# Nanobody variants against the biofilm growth-associated repressor

The starting design is a nanobody that sits against a largely helical surface of the bacterial biofilm growth-associated repressor, touching it with all three CDR loops.

Target: MTRPSSVRKARTQVLKAMAHPSRLLILETLAEGERCVCDLQKLVGSDLSTVSKHLSLMRRAGLLEDRRQGLQVFYRLRVPCVMSFFACVDAVRDEGPPVQLVVSRRRA

Starting design: EVQLVESGGGVVQPGGSLRLSCAASGFNFIIALLYWYRQAAGIERELIARIFSSGYISYVDSVKGRFTISRDNSENTMYLQMNSLRAEDTGLYYCAALIFDFARFELIKYWGQGTLVTVSS

Numbering is sequential along each chain, not by an antibody scheme. In CDR2, F52 lies across target L25, E28, T29 and E32, Y56 rests on target L25 and L43, and S53 and S54 hydrogen-bond to target E28. Target E32 takes a salt bridge from binder R50 and a hydrogen bond from binder Y35. CDR3 lays hydrophobic side chains over target A31, E32 and the helix from P80 to S84, while I31 in CDR1 reaches target F86 and A87.

The structures and their effects on binding are computed predictions, presumably sensible but not measured.

Step 1. F52Y and S54R together are predicted to be strongly deleterious, so the start remains the working design. The variant cannot be placed reliably, leaving no new contacts to inspect. Arginine might seem a natural partner for target E28, but serine already bonds to it at close range, and a much longer side chain may not fit.

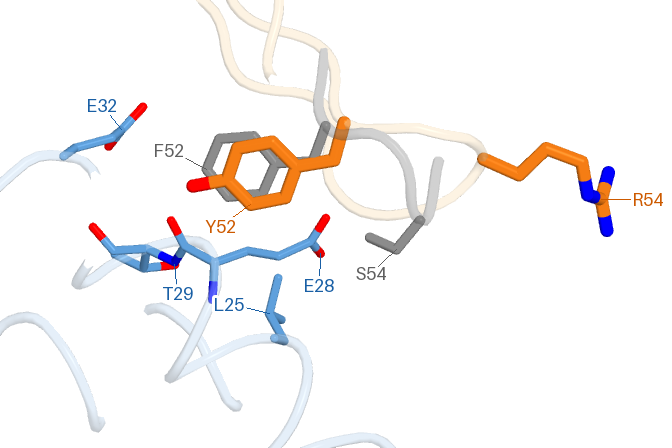
F52Y and S54R overlaid on the earlier pose near target L25, E28, T29 and E32, with old side chains gray, new ones orange and target residues blue. The close-ups each come from a single predicted structure, whose polar contacts are dashed; the text counts only contacts that most of the models share.

Step 2. F100Y, F102P and F105N are predicted to boost binding, and all three enter the working design. Y100 keeps the ring against target P80 and C81, position 102 trades target S84 for target V102, and N105 only grazes P80 and C81 where phenylalanine leaned on C81. The loop apparently does not need all three rings, though no single substitution can take the credit.

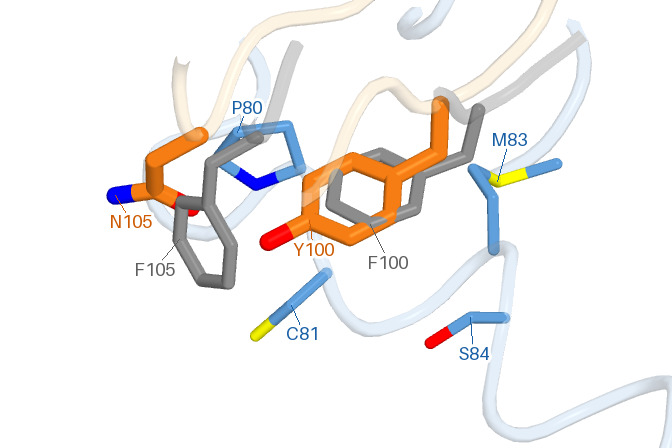
F100Y and F105N beside target P80, C81, M83 and S84.

Step 3. I31G with L107N is predicted to be beneficial, and both are carried forward. The nanobody shifts, and G31 only brushes target M83 and A87, giving up isoleucine's packing on A87. At binder position 107, hydrophobic contact with target A31, P80 and M83 gives way to a hydrogen bond to the A31 backbone. Shedding hydrophobic bulk may let the loops settle more comfortably.

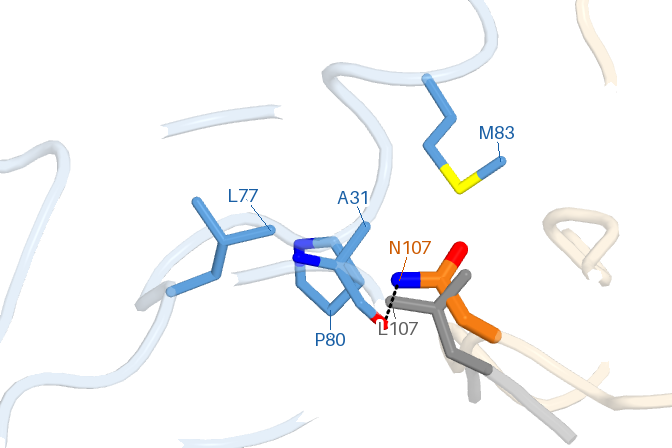
L107N among target A31, L77, P80 and M83.

Step 4. The combination of G31N, R50K and I99N is predicted to be neutral and is not kept. The pose moves, but K50 preserves both the salt bridge to target E32 and the proximity to the like charge of target R35, suggesting that either basic residue can serve. Binder N31 gains packing on target A87, and position 99 has no lasting contact either way.

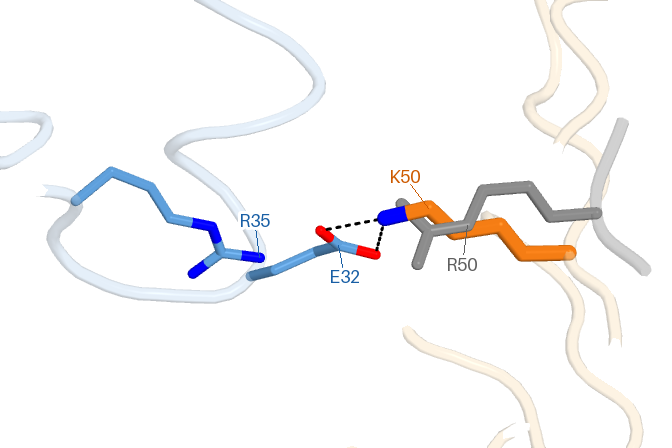
R50K next to target E32 and R35.

Step 5. Y100S and R104Y are predicted to diminish binding, and the working design stands. Serine forms a hydrogen bond to target S84 but loses the ring's packing on target P80 and C81. Since neither residue at binder position 104 holds a contact, the lost packing is the likelier cause.

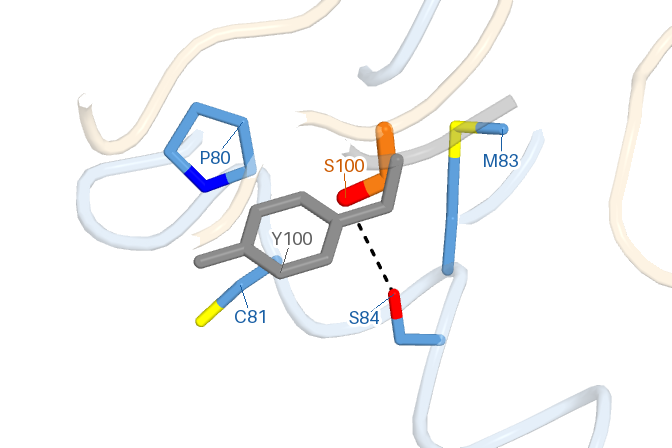
Y100S with target P80, C81, M83 and S84.

Step 6. Y100Q plus E106V is predicted to be very harmful and is set aside. Glutamine lies against target C81 and M83 and hydrogen-bonds to S84, but no longer covers P80. Binder position 106 only skims P80 before and after. A flexible amide may be a poor replacement for a ring against proline, although the contacts do not explain the size of the loss.

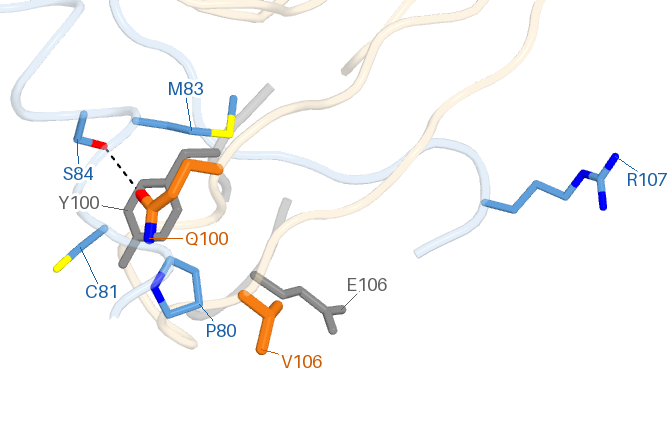
Y100Q and E106V near target P80, C81, M83, S84 and R107.

Step 7. I30V, S54R and Y100T are predicted to diminish binding sharply and are dropped. In the working design, these positions respectively touch target P97, bond to target E28 and cover target P80 and C81; the variant has no dependable pose. S54R also appears in step 1, which casts suspicion on it, but losing the ring at 100 could matter as much.

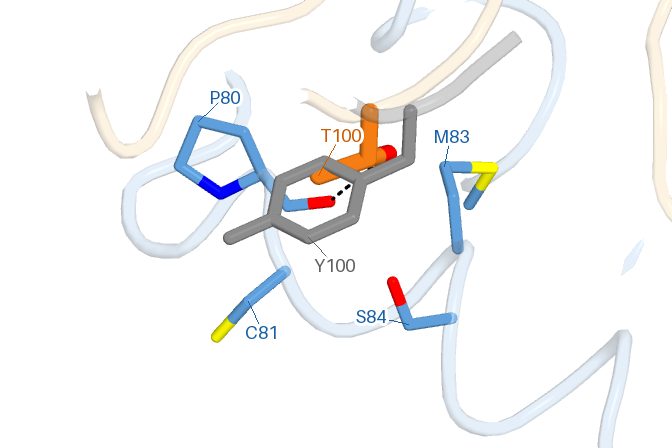
Y100T beside target P80, C81, M83 and S84.

Step 8. Pairing Y100D with E106D is predicted to be severely deleterious, and neither is retained. No convincing arrangement of the complex emerges. Binder E106 has only a glancing contact with target P80 to lose, so the more plausible problem is a small, charged side chain replacing tyrosine on the nonpolar surface of target P80 and C81.

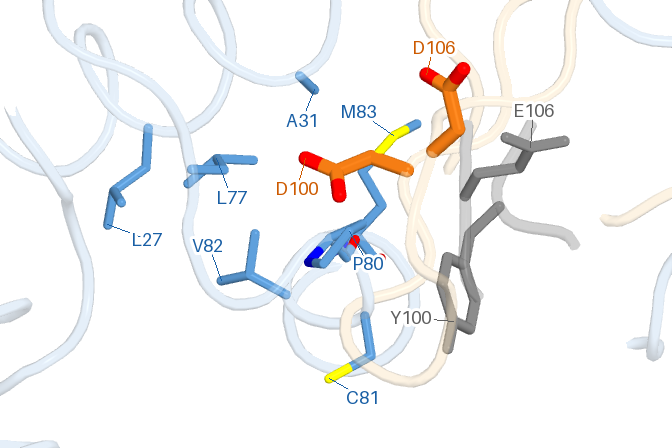
Y100D and E106D overlaid on the earlier pose, with target L27, A31, L77 and P80 to M83.

Step 9. L33S and D101R are predicted to be helpful and join the working design. Binder L33 lightly touches target E28, A31, E32 and M83, whereas serine grazes only M83. Position 101 makes no persistent contact in either form. The pose shifts, and binder S53 loses its hydrogen bond to target E28. These contacts do not explain the gain; relief of crowding or the change in charge might contribute.

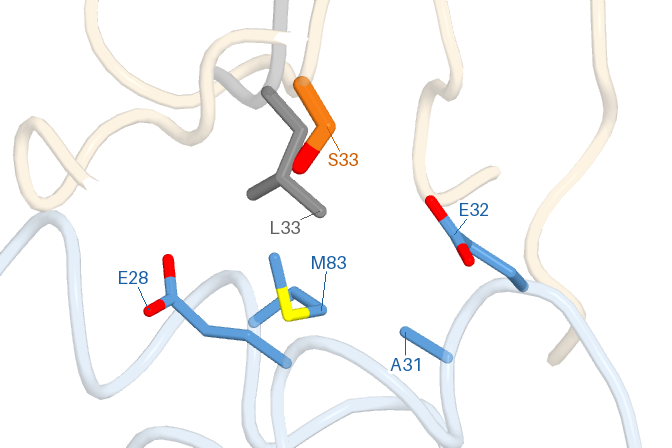
L33S facing target E28, A31, E32 and M83.

Step 10. F29L, Y56W and N107Y are predicted to be harmful and are not adopted. N107 by now only brushes target A31, L77, P80 and M83; tyrosine packs against them and bonds to the P80 backbone, and binder N105 also settles onto P80. Meanwhile W56 keeps target L25 but loses L43, and binder position 29 stays out of contact. The added contacts apparently fail to offset a cost, perhaps the loss of L43 or strain in the loops.

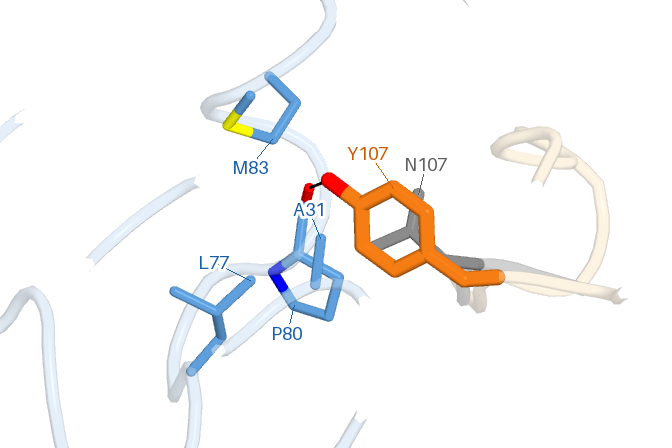
N107Y among target A31, L77, P80 and M83.

Step 11. R50N with F52Y is predicted to diminish binding, leaving the working design unchanged. Y52 retains phenylalanine's packing and adds hydrogen bonds to target T29 and E32, but N50 hardly reaches E32 and the salt bridge disappears. Elsewhere, binder N107 gains a bond to the target P80 backbone and binder I30 leaves target P97. The salt bridge may be worth more than the new hydrogen bonds.

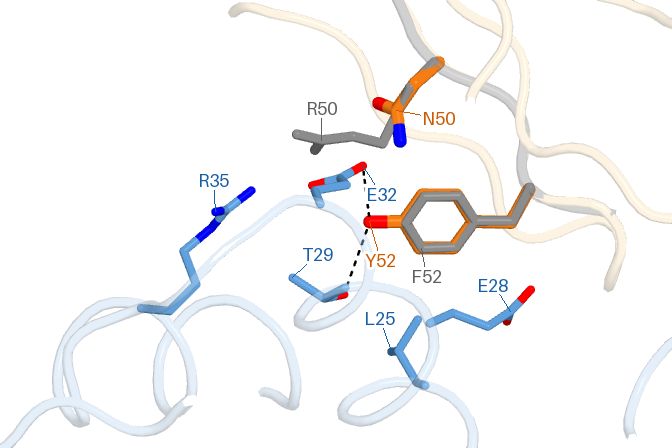
F52Y and R50N with target L25, E28, T29, E32 and R35.

Step 12. Y35N and F52M are predicted to be highly deleterious and are discarded. Binder N35 loses tyrosine's hydrogen bond and packing on target E32, while M52 holds target E28 and T29 but lets go of L25 and E32. Binder S53 regains its bond to E28, which seems little compensation for removing both rings from around E32.

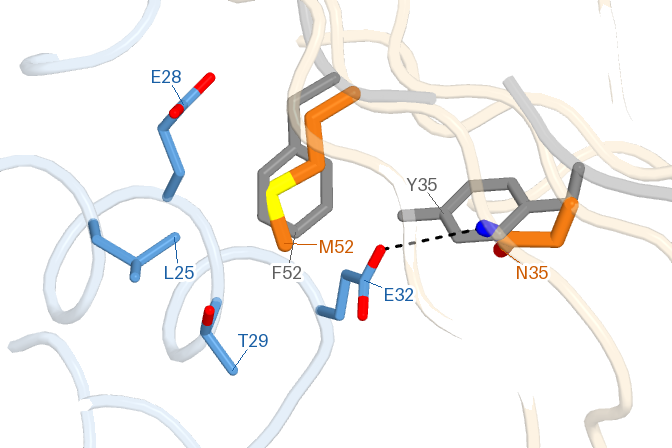
F52M and Y35N near target L25, E28, T29 and E32.

Step 13. L98I and Y100N are predicted to diminish binding greatly, so the working design stays. The branched isoleucine keeps target E32 but loses A31. N100 exchanges packing on target P80 and C81 for hydrogen bonds to the P80 backbone and S84. The nanobody also moves, and its I30 comes off target P97. Again, polar bonds appear not to replace nonpolar coverage.

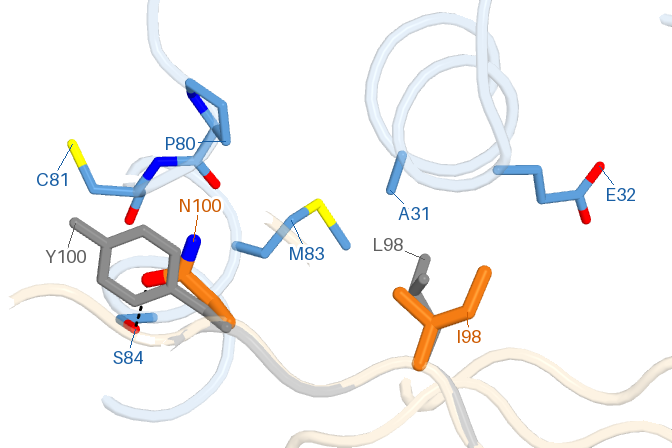
Y100N and L98I, with the old binder overlaid on the new pose, beside target A31, E32, P80, C81, M83 and S84.

Step 14. L98Y together with E106M is predicted to be very harmful and is not carried forward. Y98 lies against target E32 and bonds to its backbone, but loses target A31, and binder I30 again leaves target P97. Binder position 106 remains at the fringe of target P80. Both replacements of L98 forfeit A31, hinting that leucine's shape suits this spot.

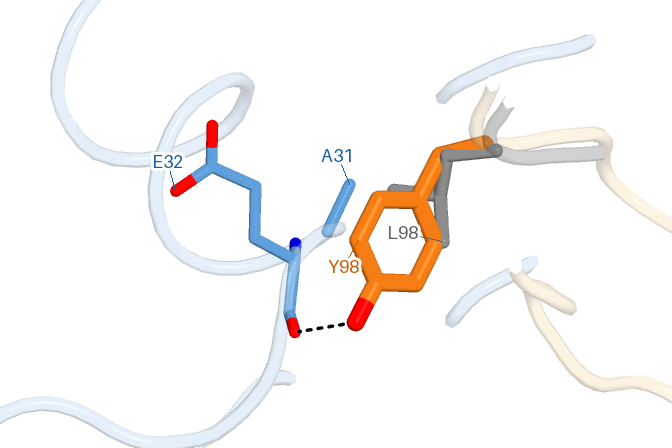
L98Y beside target A31 and E32.

Step 15. G31E, Y35F and Y56L are predicted to be strongly deleterious, and none is kept. Where glycine has no stable contact, E31 packs against target M83, S84 and A87 and bonds to S84. However, F35 lacks the hydroxyl that bonds to target E32, and L56 loses target L43. Binder F52 also slips off target T29 and E32, and I30 off target P97, although S53 recovers its bond to target E28. The gain at one edge may come at the expense of the central contacts.

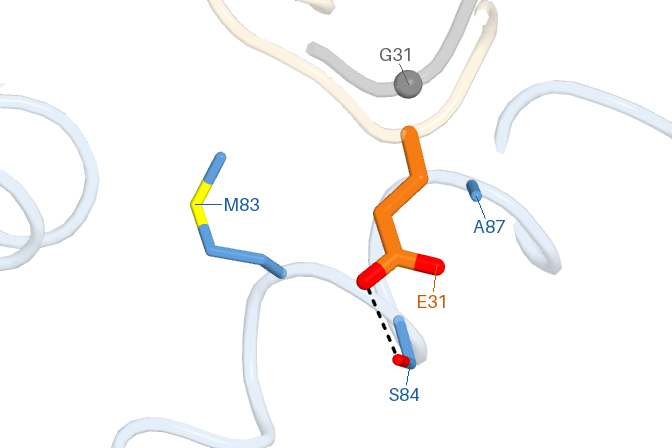
G31E with target M83, S84 and A87.

Step 16. S33R and Y100R are predicted to diminish binding drastically and are rejected. Beforehand, S33 just grazes target M83 and Y100 covers target P80 and C81; afterward, the nanobody has no trustworthy placement. Two long, charged side chains are probably hard to accommodate against this mostly nonpolar patch.

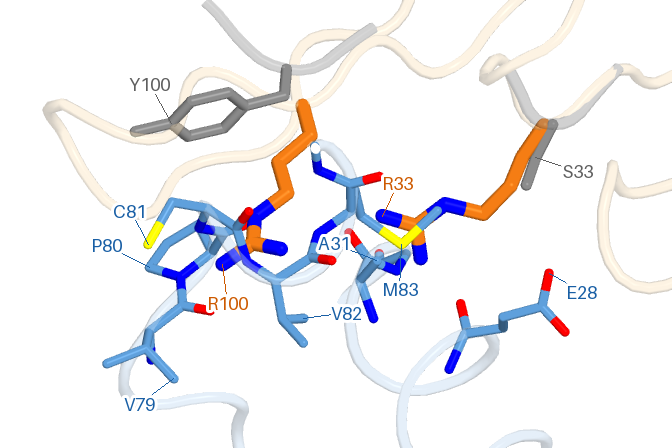
Y100R and S33R overlaid on the earlier pose, with target E28, A31, E32 and V79 to S84.

Step 17. Y35R plus S53K is predicted to be severely harmful, and the working design is retained. The old tyrosine packs and bonds with target E32, while the old serine lightly touches target E28. Positive charges look complementary to these glutamates, yet the variant finds no reliable pose, suggesting that matching charge is not enough without matching shape.

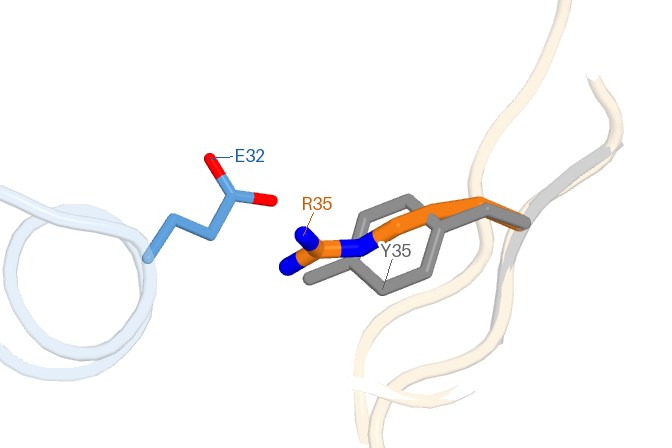
Binder Y35R overlaid on the earlier pose next to target E32.

Step 18. F27M and N107V are predicted to be deleterious and are left out. V107 keeps faint contact with target A31 and P80 but loses asparagine's light touch on L77 and M83. Binder position 27 has no regular target contact either way, yet nearby I30 loses target P97. A change in CDR1 shape is possible, but the contacts do not settle the cause.

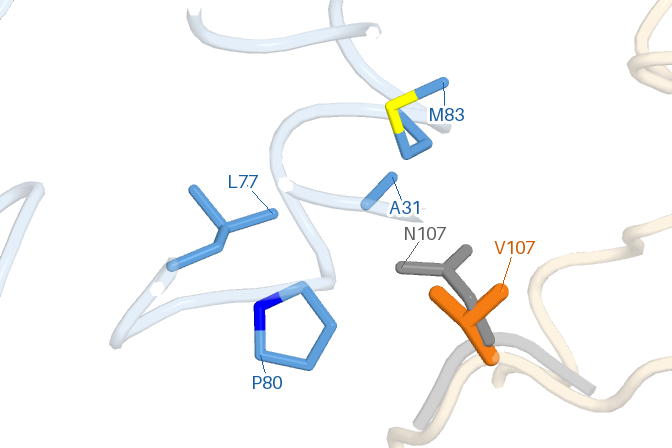
N107V among target A31, L77, P80 and M83.

Step 19. F29K with F52R is predicted to diminish binding markedly and is not adopted. R52 rests on target E28 and T29, bonds to T29 and forms a salt bridge with E32, but loses the ring's packing on L25 and E32. That flat, nonpolar face may matter more than another ion pair. Binder position 29 stays out of contact, though lysine there could disturb CDR1.

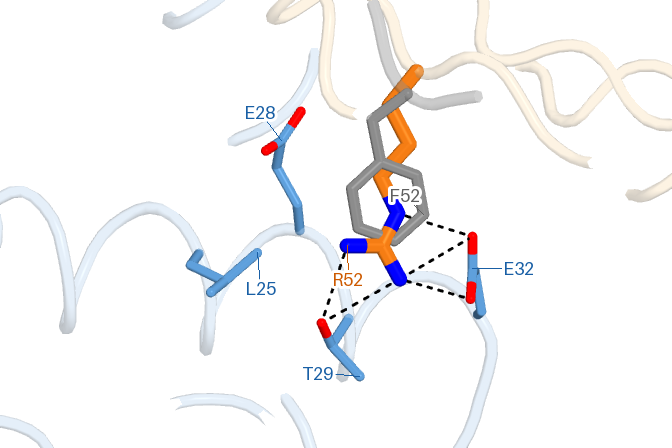
F52R across target L25, E28, T29 and E32.

The best design overall is the working design from step 9, carrying I31G, L33S, F100Y, D101R, F102P, F105N and L107N. It is predicted to bind far better than the start, with moderate confidence in the modelled interface.

Final design: EVQLVESGGGVVQPGGSLRLSCAASGFNFIGASLYWYRQAAGIERELIARIFSSGYISYVDSVKGRFTISRDNSENTMYLQMNSLRAEDTGLYYCAALIYRPARNENIKYWGQGTLVTVSS

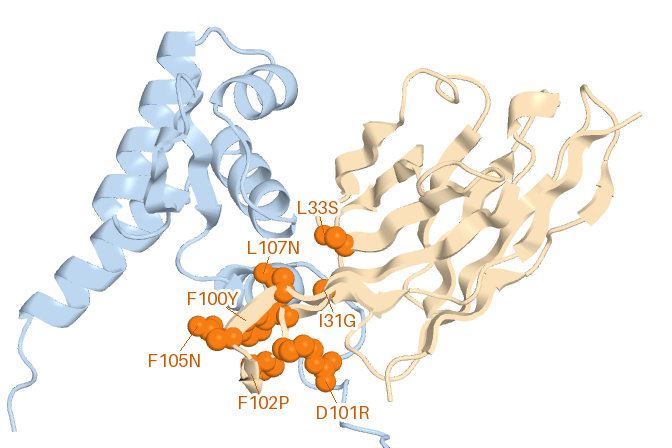
The final complex, with the target pale blue, the binder pale orange and side chains that differ from the start as orange spheres.

The predictions favor a binder that surrounds target E32 and covers the nonpolar surface on either side. On the binder, that means tyrosine at 35 to pack and hydrogen-bond, arginine or perhaps lysine at 50 for the salt bridge, and phenylalanine at 52 spanning target L25 to E32. They also favor a small serine at 54 for target E28, tyrosine at 56 to reach target L25 and L43, leucine at 98 for target A31, and an aromatic ring at 100 over target P80 and C81. Binder I30 adds a contact with target P97. Around these, the preferred combinations have smaller or more polar residues at 31, 33, 102, 105 and 107.

Because every step changes several residues, these preferences are inferences. With that caution, the predictions argue against trading the rings at 35, 52 or 100 for hydrogen bonds or charges, and against long basic side chains at 33, 53 or 54, even with the target's glutamates close by.